Nanobody designs against a bacterial MmcQ/YjbR family DNA-binding protein

The starting design is a nanobody that meets this MmcQ/YjbR family protein mainly through CDR3, supported by CDR1 and CDR2. All structures and outcomes here are computed, and none has been measured.

Target: MKKPIAFSFVLDELFSIHPTVKPMFGCHAIYHGEKIVLITRNKPEHAYDNGVWVATTPEHHDSLKSEFPSLRSINLFGSKETAWQNIPAEADDFEEAVLKACAHICKGDKRIGKIPKAKKRKKS

Starting design: QVQLVESGGGLVQAGGSLRLSCAVSGRTDSIIMLGWFRQAPGKEREFVAGIFWEGGLTYVADSAKGRFTISRDNAKNSVYLQMDSLKPEDTALYYCAATDDEFPDEEDLESYMSYWGQGTQVTVSS

Here is the predicted structure of the unmutated complex.
């Protein structure tokens, strides 16, 4: 039995890029083609990481943070630096920030989206 | 480099219990998730249970839910699979595996594993 997609309104906002969705350990990963662009998470455990995670790289964190002040690194993977920056579900601007992020994705913002390592290995 | 060494396999009667161990060494700071897989004779390897290395969240495959528990001992860099209520169909070679990928696809998790142990045999007699 598949679980409901948290914050599923993002799929409506992304309709123009024809997003696909894959389950990810109680979360949902949203893809544009081979690139993962977002993860949505809303679970009772580890609620600090609930929200919409933006797929990016550390070099873009500062510029994204200036446009999305509520962005923060996730704690789920411990202290290690990761590609993910979360728009927290608890943020006062949560819905507005998520809609803005979706707009950036639809316009092809190069700071958002990444091809997973294992997918790259299989395609080579 | 990460090394994984399984232990704890053996012969057990149906309804019994075993605890498998995976000793983890090397560059453990790169690990995102560690999981147990199993392969029965003539079948494809399948996911059994996984644990996020730092955060400790777990996921158990439907076939093992309610019977198997995965846990981590931070002090020993070890991960355990507690297997209770064992059935003959649990007979398999059990592997410990780990990934450093931040984006594992749940439906194709095996392809994301970068490090594999050699396996430990579990045999459940009826």
């Amino acid at each position: 039995m598949k679980k409901p997609i948290a914050f599923s309104f993002v799929l409506d906002e992304l309709f123009s890029i024809h997003p696909t969705v894959k389950p990810m350990f109680g979360c949902h990963a949203i893809y544009h083609g081979e690139k993962i662009v977002l993860i949505t998470r809303n679970k009772p455990e580890h609620a600090y990481d609930n929200g919409v995670w933006v797929a990016t790289t550390p070099e873009h964190h500062d510029s994204l943070k200036s446009e999305f002040p509520s962005l923060r690194s996730i704690n789920l993977f411990g202290s290690k630096e990761t590609a993910w920056q979360n728009i927290p579900a608890e943020a006062d601007d949560f819905e507005e920030a998520v809609l803005k992020a979706c707009a950036h994705i639809c316009k092809g913002d190069k700071r958002i989206g990444k091809i997973p390592k294992a997918k790259k290995r299989k395609k080579s | 480099q990460v090394q994984l060494v399984e232990s704890g396999g053996g012969l057990v009667q149906a309804g019994g219990s075993l605890r498998l161990s995976c000793a983890v060494s090397g560059r453990t700071d790169s690990i995102i998730m560690l999981g147990w897989f199993r392969q029965a004779p003539g079948k494809e390897r399948e996911f059994v249970a996984g644990i996020f290395w730092e955060g400790g969240l777990t996921y158990v495959a439907d076939s093992a839910k309610g019977r198997f528990t995965i846990s981590r001992d931070n002090a020993k860099n070890s991960v355990y699979l507690q297997m209770d209520s064992l059935k003959p169909e649990d007979t398999a070679l059990y592997y410990c595996a780990a990934t450093d990928d931040e984006f594992p696809d749940e439906e194709d998790l095996e392809s994301y594993m970068s490090y594999w142990g050699q396996g430990t045999q579990v045999t459940v007699s009826s």

Numbering runs sequentially along each chain and follows no antibody scheme. Binder M33, F52, Y59, P104 and L109 gather around target loop residue F25, while binder I32, F52 and E54 meet target F77 on a helix. In CDR3, F103 lies among target I36, A83, W84, K114 and P116, and nearby acidic residues bond to the target's backbone and lysines.

Design 1. E102D/S114L changes two CDR3 residues. E102 rests against target T82 and hydrogen-bonds to the backbone of target A83, while S114 has no lasting contact. Predicted stability is essentially unchanged, so the starting design stays. D102 keeps those interactions and adds contact with target F77 and a bond from its own backbone to target W84. L114 remains unengaged. A shorter acid apparently serves at 102.

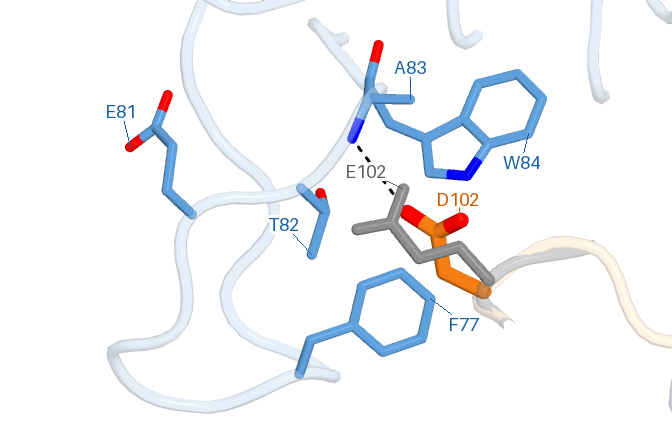
E102D beside target F77, T82, A83 and W84, with the old side chain gray, the new one orange and target residues blue. Dashes in these pictures mark polar contacts in a single prediction; the description keeps to bonds found in a majority of the models.

Design 2. L57K/Y59W/E106M alters the starting design's CDR2 and CDR3. L57 touches target E45 and L76, Y59 touches target F25, and E106 hydrogen-bonds to the backbone of target M24 and F25. The set is predicted to destabilize the complex. The nanobody cannot be placed reliably, so its new contacts are unknown. Methionine cannot reproduce a carboxylate's hydrogen bonds, but any of the substitutions could be responsible.

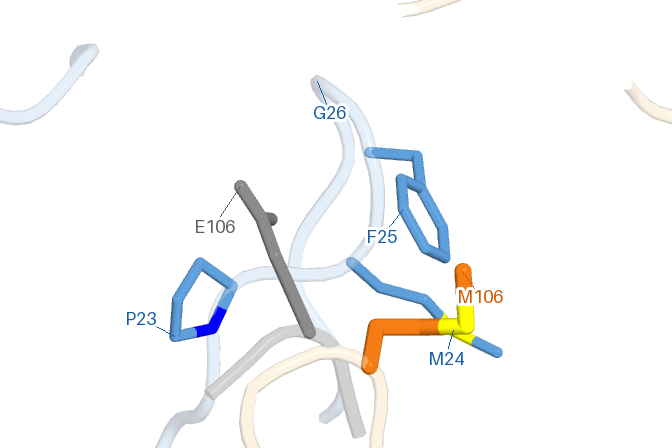
E106M, laid onto the earlier design's pose, beside target P23, M24, F25 and G26.

Design 3. M33L/E54A/Y112Q spans all three CDRs. M33 lies against target F25, E54 against target F77 and G78, and Y112 against target A118 and K119. Together they are predicted to stabilize the complex, making this the best design so far. L33 and A54 retain their phenylalanine partners, Q112 disengages, and binder E102 gains contact with target F77. Removing a charge beside that ring may help, though no substitution is tested alone.

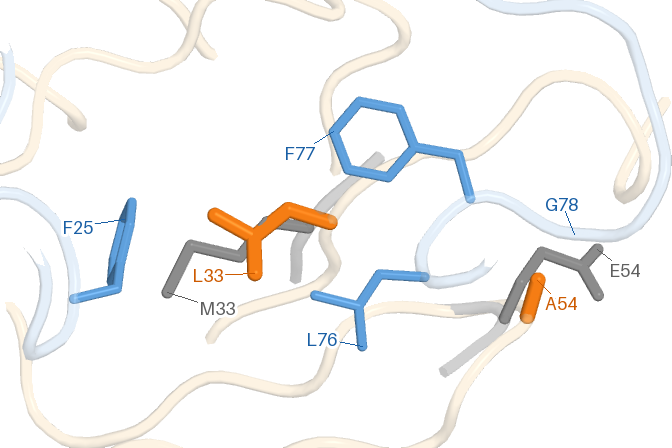
E54A and M33L with target F25, L76, F77 and G78.

Design 4. G55S/L57F/L109K is made on design 3. In CDR2, G55 shares a backbone hydrogen bond with target L76, and L57 touches target E45, H46 and L76. CDR3's L109 contacts target F25. The prediction is a less stable complex. S55 still bonds to target L76, but F57 loses target E45. K109 stays against target F25, while binder Y59 loses a hydrogen bond to that residue's backbone. A charge may be unwelcome in this nonpolar cluster.

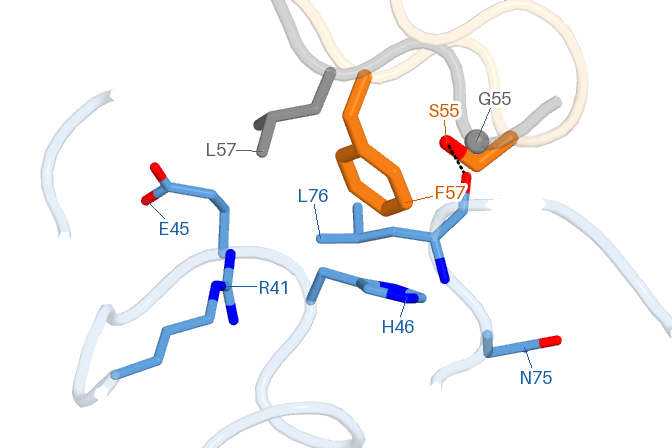
L57F and G55S near target R41, E45, H46 and L76.

Design 5. E102L/E106D replaces two CDR3 glutamates. In design 3, E102 hydrogen-bonds with target A83 and W84, and E106 with the backbone of target M24 and F25. This pair is predicted to destabilize the complex. The nanobody shifts, and L102 lies against target F25 and F77 without its former bonds. D106 bonds only to target F25. Leucine's lack of a polar tip and aspartate's shorter reach may both contribute.

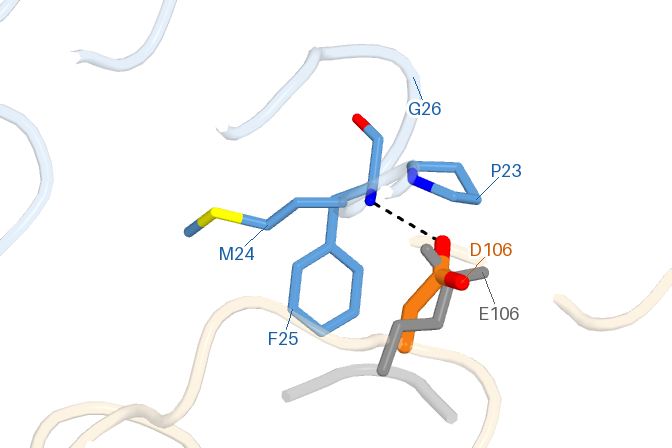
E106D beside target P23, M24, F25 and G26.

Design 6. D29L/E102T/S111I changes CDR1's D29, which grazes target K80, along with E102 at target A83 and W84 and the unengaged S111 in CDR3. Predicted stability falls below that of design 3. L29 finds no partner, and I111 only brushes target K119 and K123. T102 touches target F77 and T82 but loses the hydrogen bonds, suggesting that a short hydroxyl cannot stand in for the carboxylate.

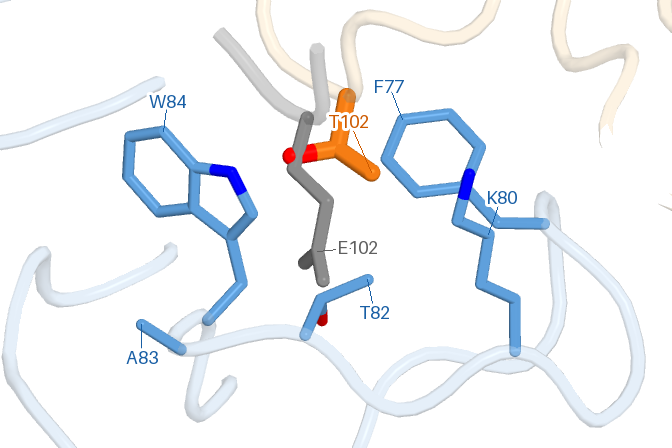
E102T with target F77, T82, A83 and W84.

Design 7. Y59D/F103G replaces two aromatics. Y59 touches target F25 and bonds to its backbone, while F103 sits among target I36, A83, W84 and K114. The pair is predicted to destabilize the complex greatly. D59 keeps contact without the bond, G103 merely skims target M24, and binder D105 loses its salt bridge to target K22. Glycine probably leaves a hydrophobic pocket empty, although the change at 59 may share the cost.

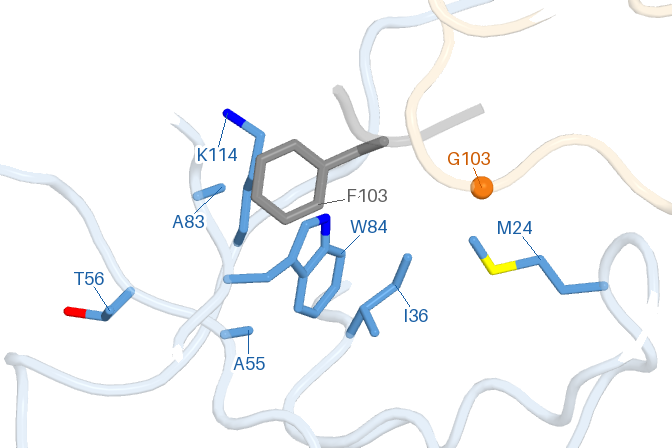
F103G among target M24, I36, A83, W84 and K114.

Design 8. I32Q/E102Q puts amides in place of CDR1's I32, which rests on target F77, and E102, with its bonds to target A83 and W84. A large destabilization is predicted. Q32 nearly loses the ring, Q102 bonds to target S79 instead, and binder F103 leaves target A83 and K114. Because glutamine matches glutamate in size, the charge at 102 may matter, as may the lost nonpolar cover at 32.

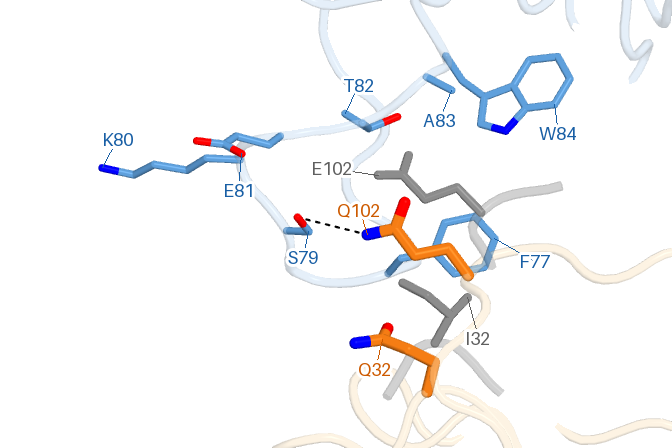
E102Q and I32Q with target F77, S79, A83 and W84.

Design 9. Y59R/D100H changes the tyrosine at target F25 and the CDR3 aspartate paired with target K117. These substitutions are predicted to destabilize the complex. R59 touches target F25 without the hydrogen bond, and H100 loses the salt bridge and disengages. Giving up an acid near the target's lysine-rich tail is a plausible cost, as is losing the aromatic ring.

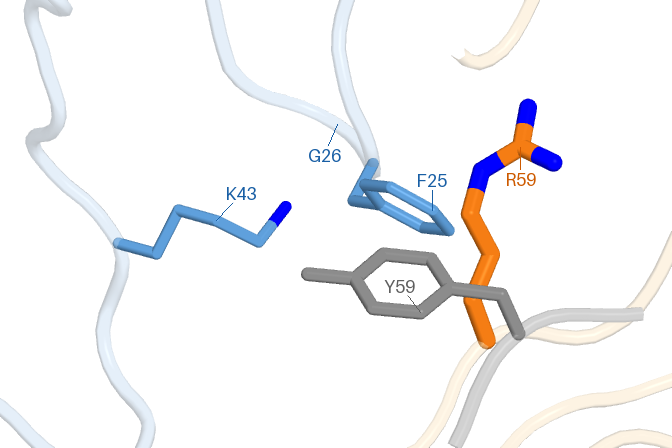
Y59R near target F25, G26 and K43.

Design 10. Y59L/E102A makes two polar contacts nonpolar: Y59 at target F25, and E102 at target A83 and W84. The complex is predicted to be far less stable than design 3. L59 keeps its partner, but neither new residue keeps the hydrogen bonds. A102 only grazes target M24, F77 and W84, and binder F103 loses target A83. As design 8 also suggests, the acid may help seat its neighbour.

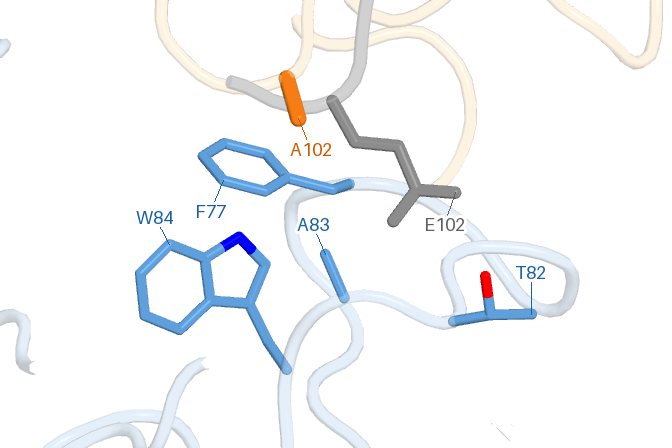
E102A with target F77, T82, A83 and W84.

Design 11. G56N/T99V/E110D alters one CDR2 and two CDR3 residues, none in regular contact with the target. Predicted stability is about level, and design 3 remains the best design so far. The new residues also stay clear, but the nanobody shifts. Binder D101 gains a salt bridge to target K117, while binder G55 loses its bond to target L76. Such gains and losses may cancel.

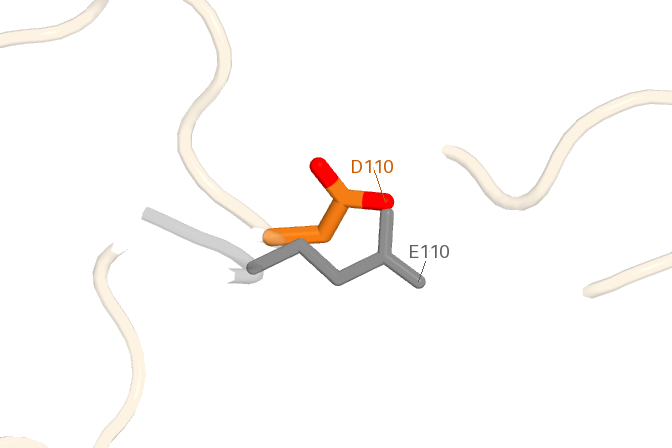
E110D, with no target residue close enough to be drawn.

Design 12. L57I/F103M keeps both positions hydrophobic. L57 contacts target E45, H46 and L76, and F103 occupies the pocket at target W84. The result is a predicted destabilization. I57 loses target E45, as F57 does. M103 stays in the pocket and reaches target M24 and P116, but loses target A83. Shape probably matters at one or both sites, beyond hydrophobicity alone.

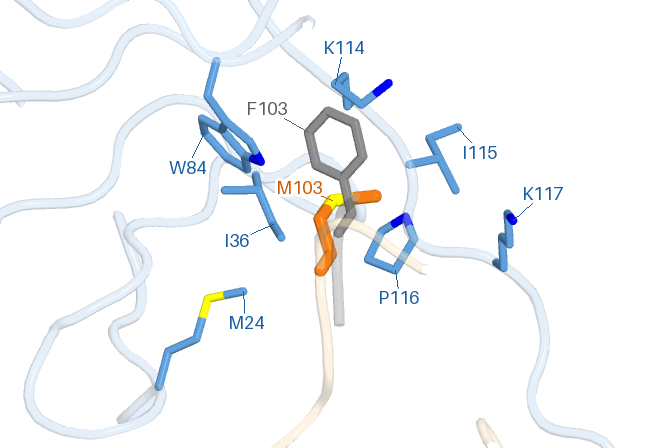
F103M among target M24, I36, W84, K114 and P116.

Design 13. P104L/S114D changes CDR3's P104, which lies against target M24 and F25, and the unengaged S114. The pair is predicted to stabilize the complex greatly and replaces design 3 as the best design so far. L104 keeps target F25, and D114 forms a salt bridge with target K117. Binder E102 gains a bond to the backbone of target W84, while binder Y59 loses its bond to target F25. The new charge pair may help, and replacing proline may let the loop settle, but their shares are unknown.

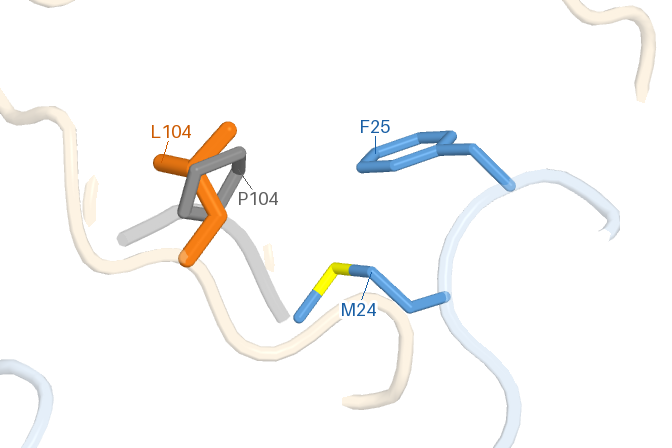
P104L beside target M24 and F25.

Design 14. S111K/Q112L is made on design 13, where S111 brushes target A118 and Q112 brushes target P116 and K117. The prediction shows no clear change, so design 13 stays. K111 rests against target A118, and L112 against target K117 and A118. Closer contact with this probably flexible tail seems insufficient by itself.

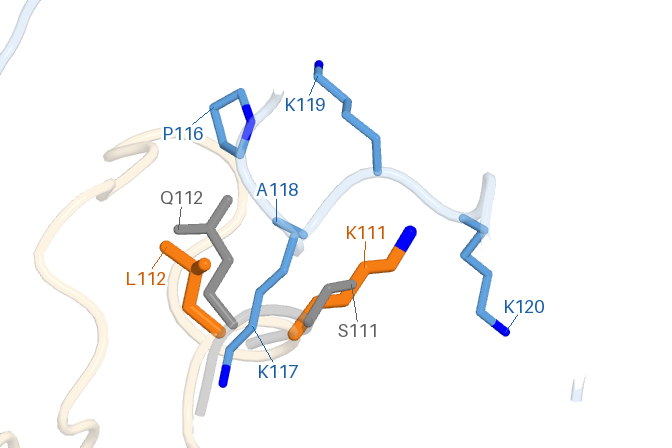
S111K and Q112L along target P116, K117, A118 and K119.

Design 15. D108I/S111K also builds on design 13, where CDR3's D108 has no lasting partner and S111 just reaches target A118. The pair is predicted to stabilize the complex and is kept. I108 lies against target K117, while K111 touches target A118 and shares a backbone hydrogen bond with target K119. Binder Q112 bonds to the backbone of target K117, and binder D114 moves its salt bridge to target K119. Since design 14 also contains K111, the gain may depend on I108, on keeping Q112, or on the combination.

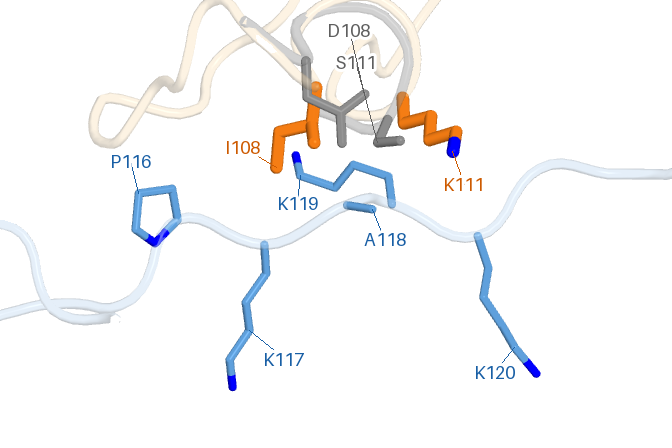
S111K and D108I along target P116, K117, A118 and K119.

Design 15 is the best overall, carrying M33L/E54A/P104L/D108I/S111K/Y112Q/S114D. Its interface is modelled with confidence, and its complex is predicted to be far more stable than the starting one.

Final design: QVQLVESGGGLVQAGGSLRLSCAVSGRTDSIILLGWFRQAPGKEREFVAGIFWAGGLTYVADSAKGRFTISRDNAKNSVYLQMDSLKPEDTALYYCAATDDEFLDEEILEKQMDYWGQGTQVTVSS

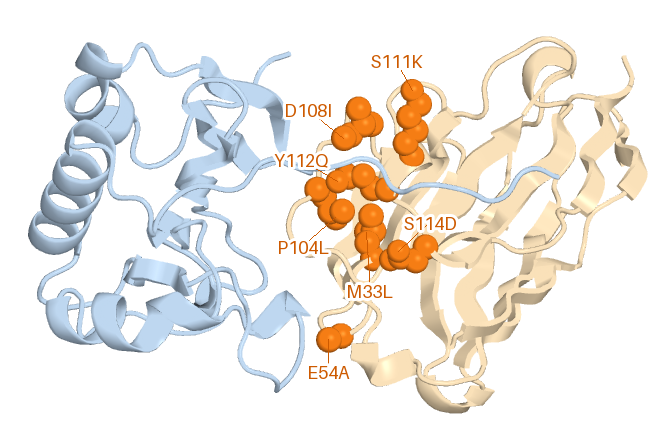
The final complex, with the target pale blue, the binder pale orange and side chains that differ from the start as orange spheres.

The predictions favor nonpolar cover for target F25 and F77, supplied by binder I32, L33, F52, A54, Y59, L104 and L109, with leucine at binder 57 beside target L76. They favor phenylalanine at binder 103 against target W84, an acid at 102 facing the backbone of target A83 and W84, and glutamate at 106 facing that of target M24 and F25. Target lysines suit acids at binder 100, 105, 107 and 114, while binder I108, K111 and Q112 add side-chain contact and backbone bonds along the tail.

The predictions argue against removing the acid at binder 102, replacing Y59 or F103, shortening E106, or placing polar residues at 32 and 109. Every design changes several residues at once, so these preferences remain inferences, best supported where different substitutions at one position agree.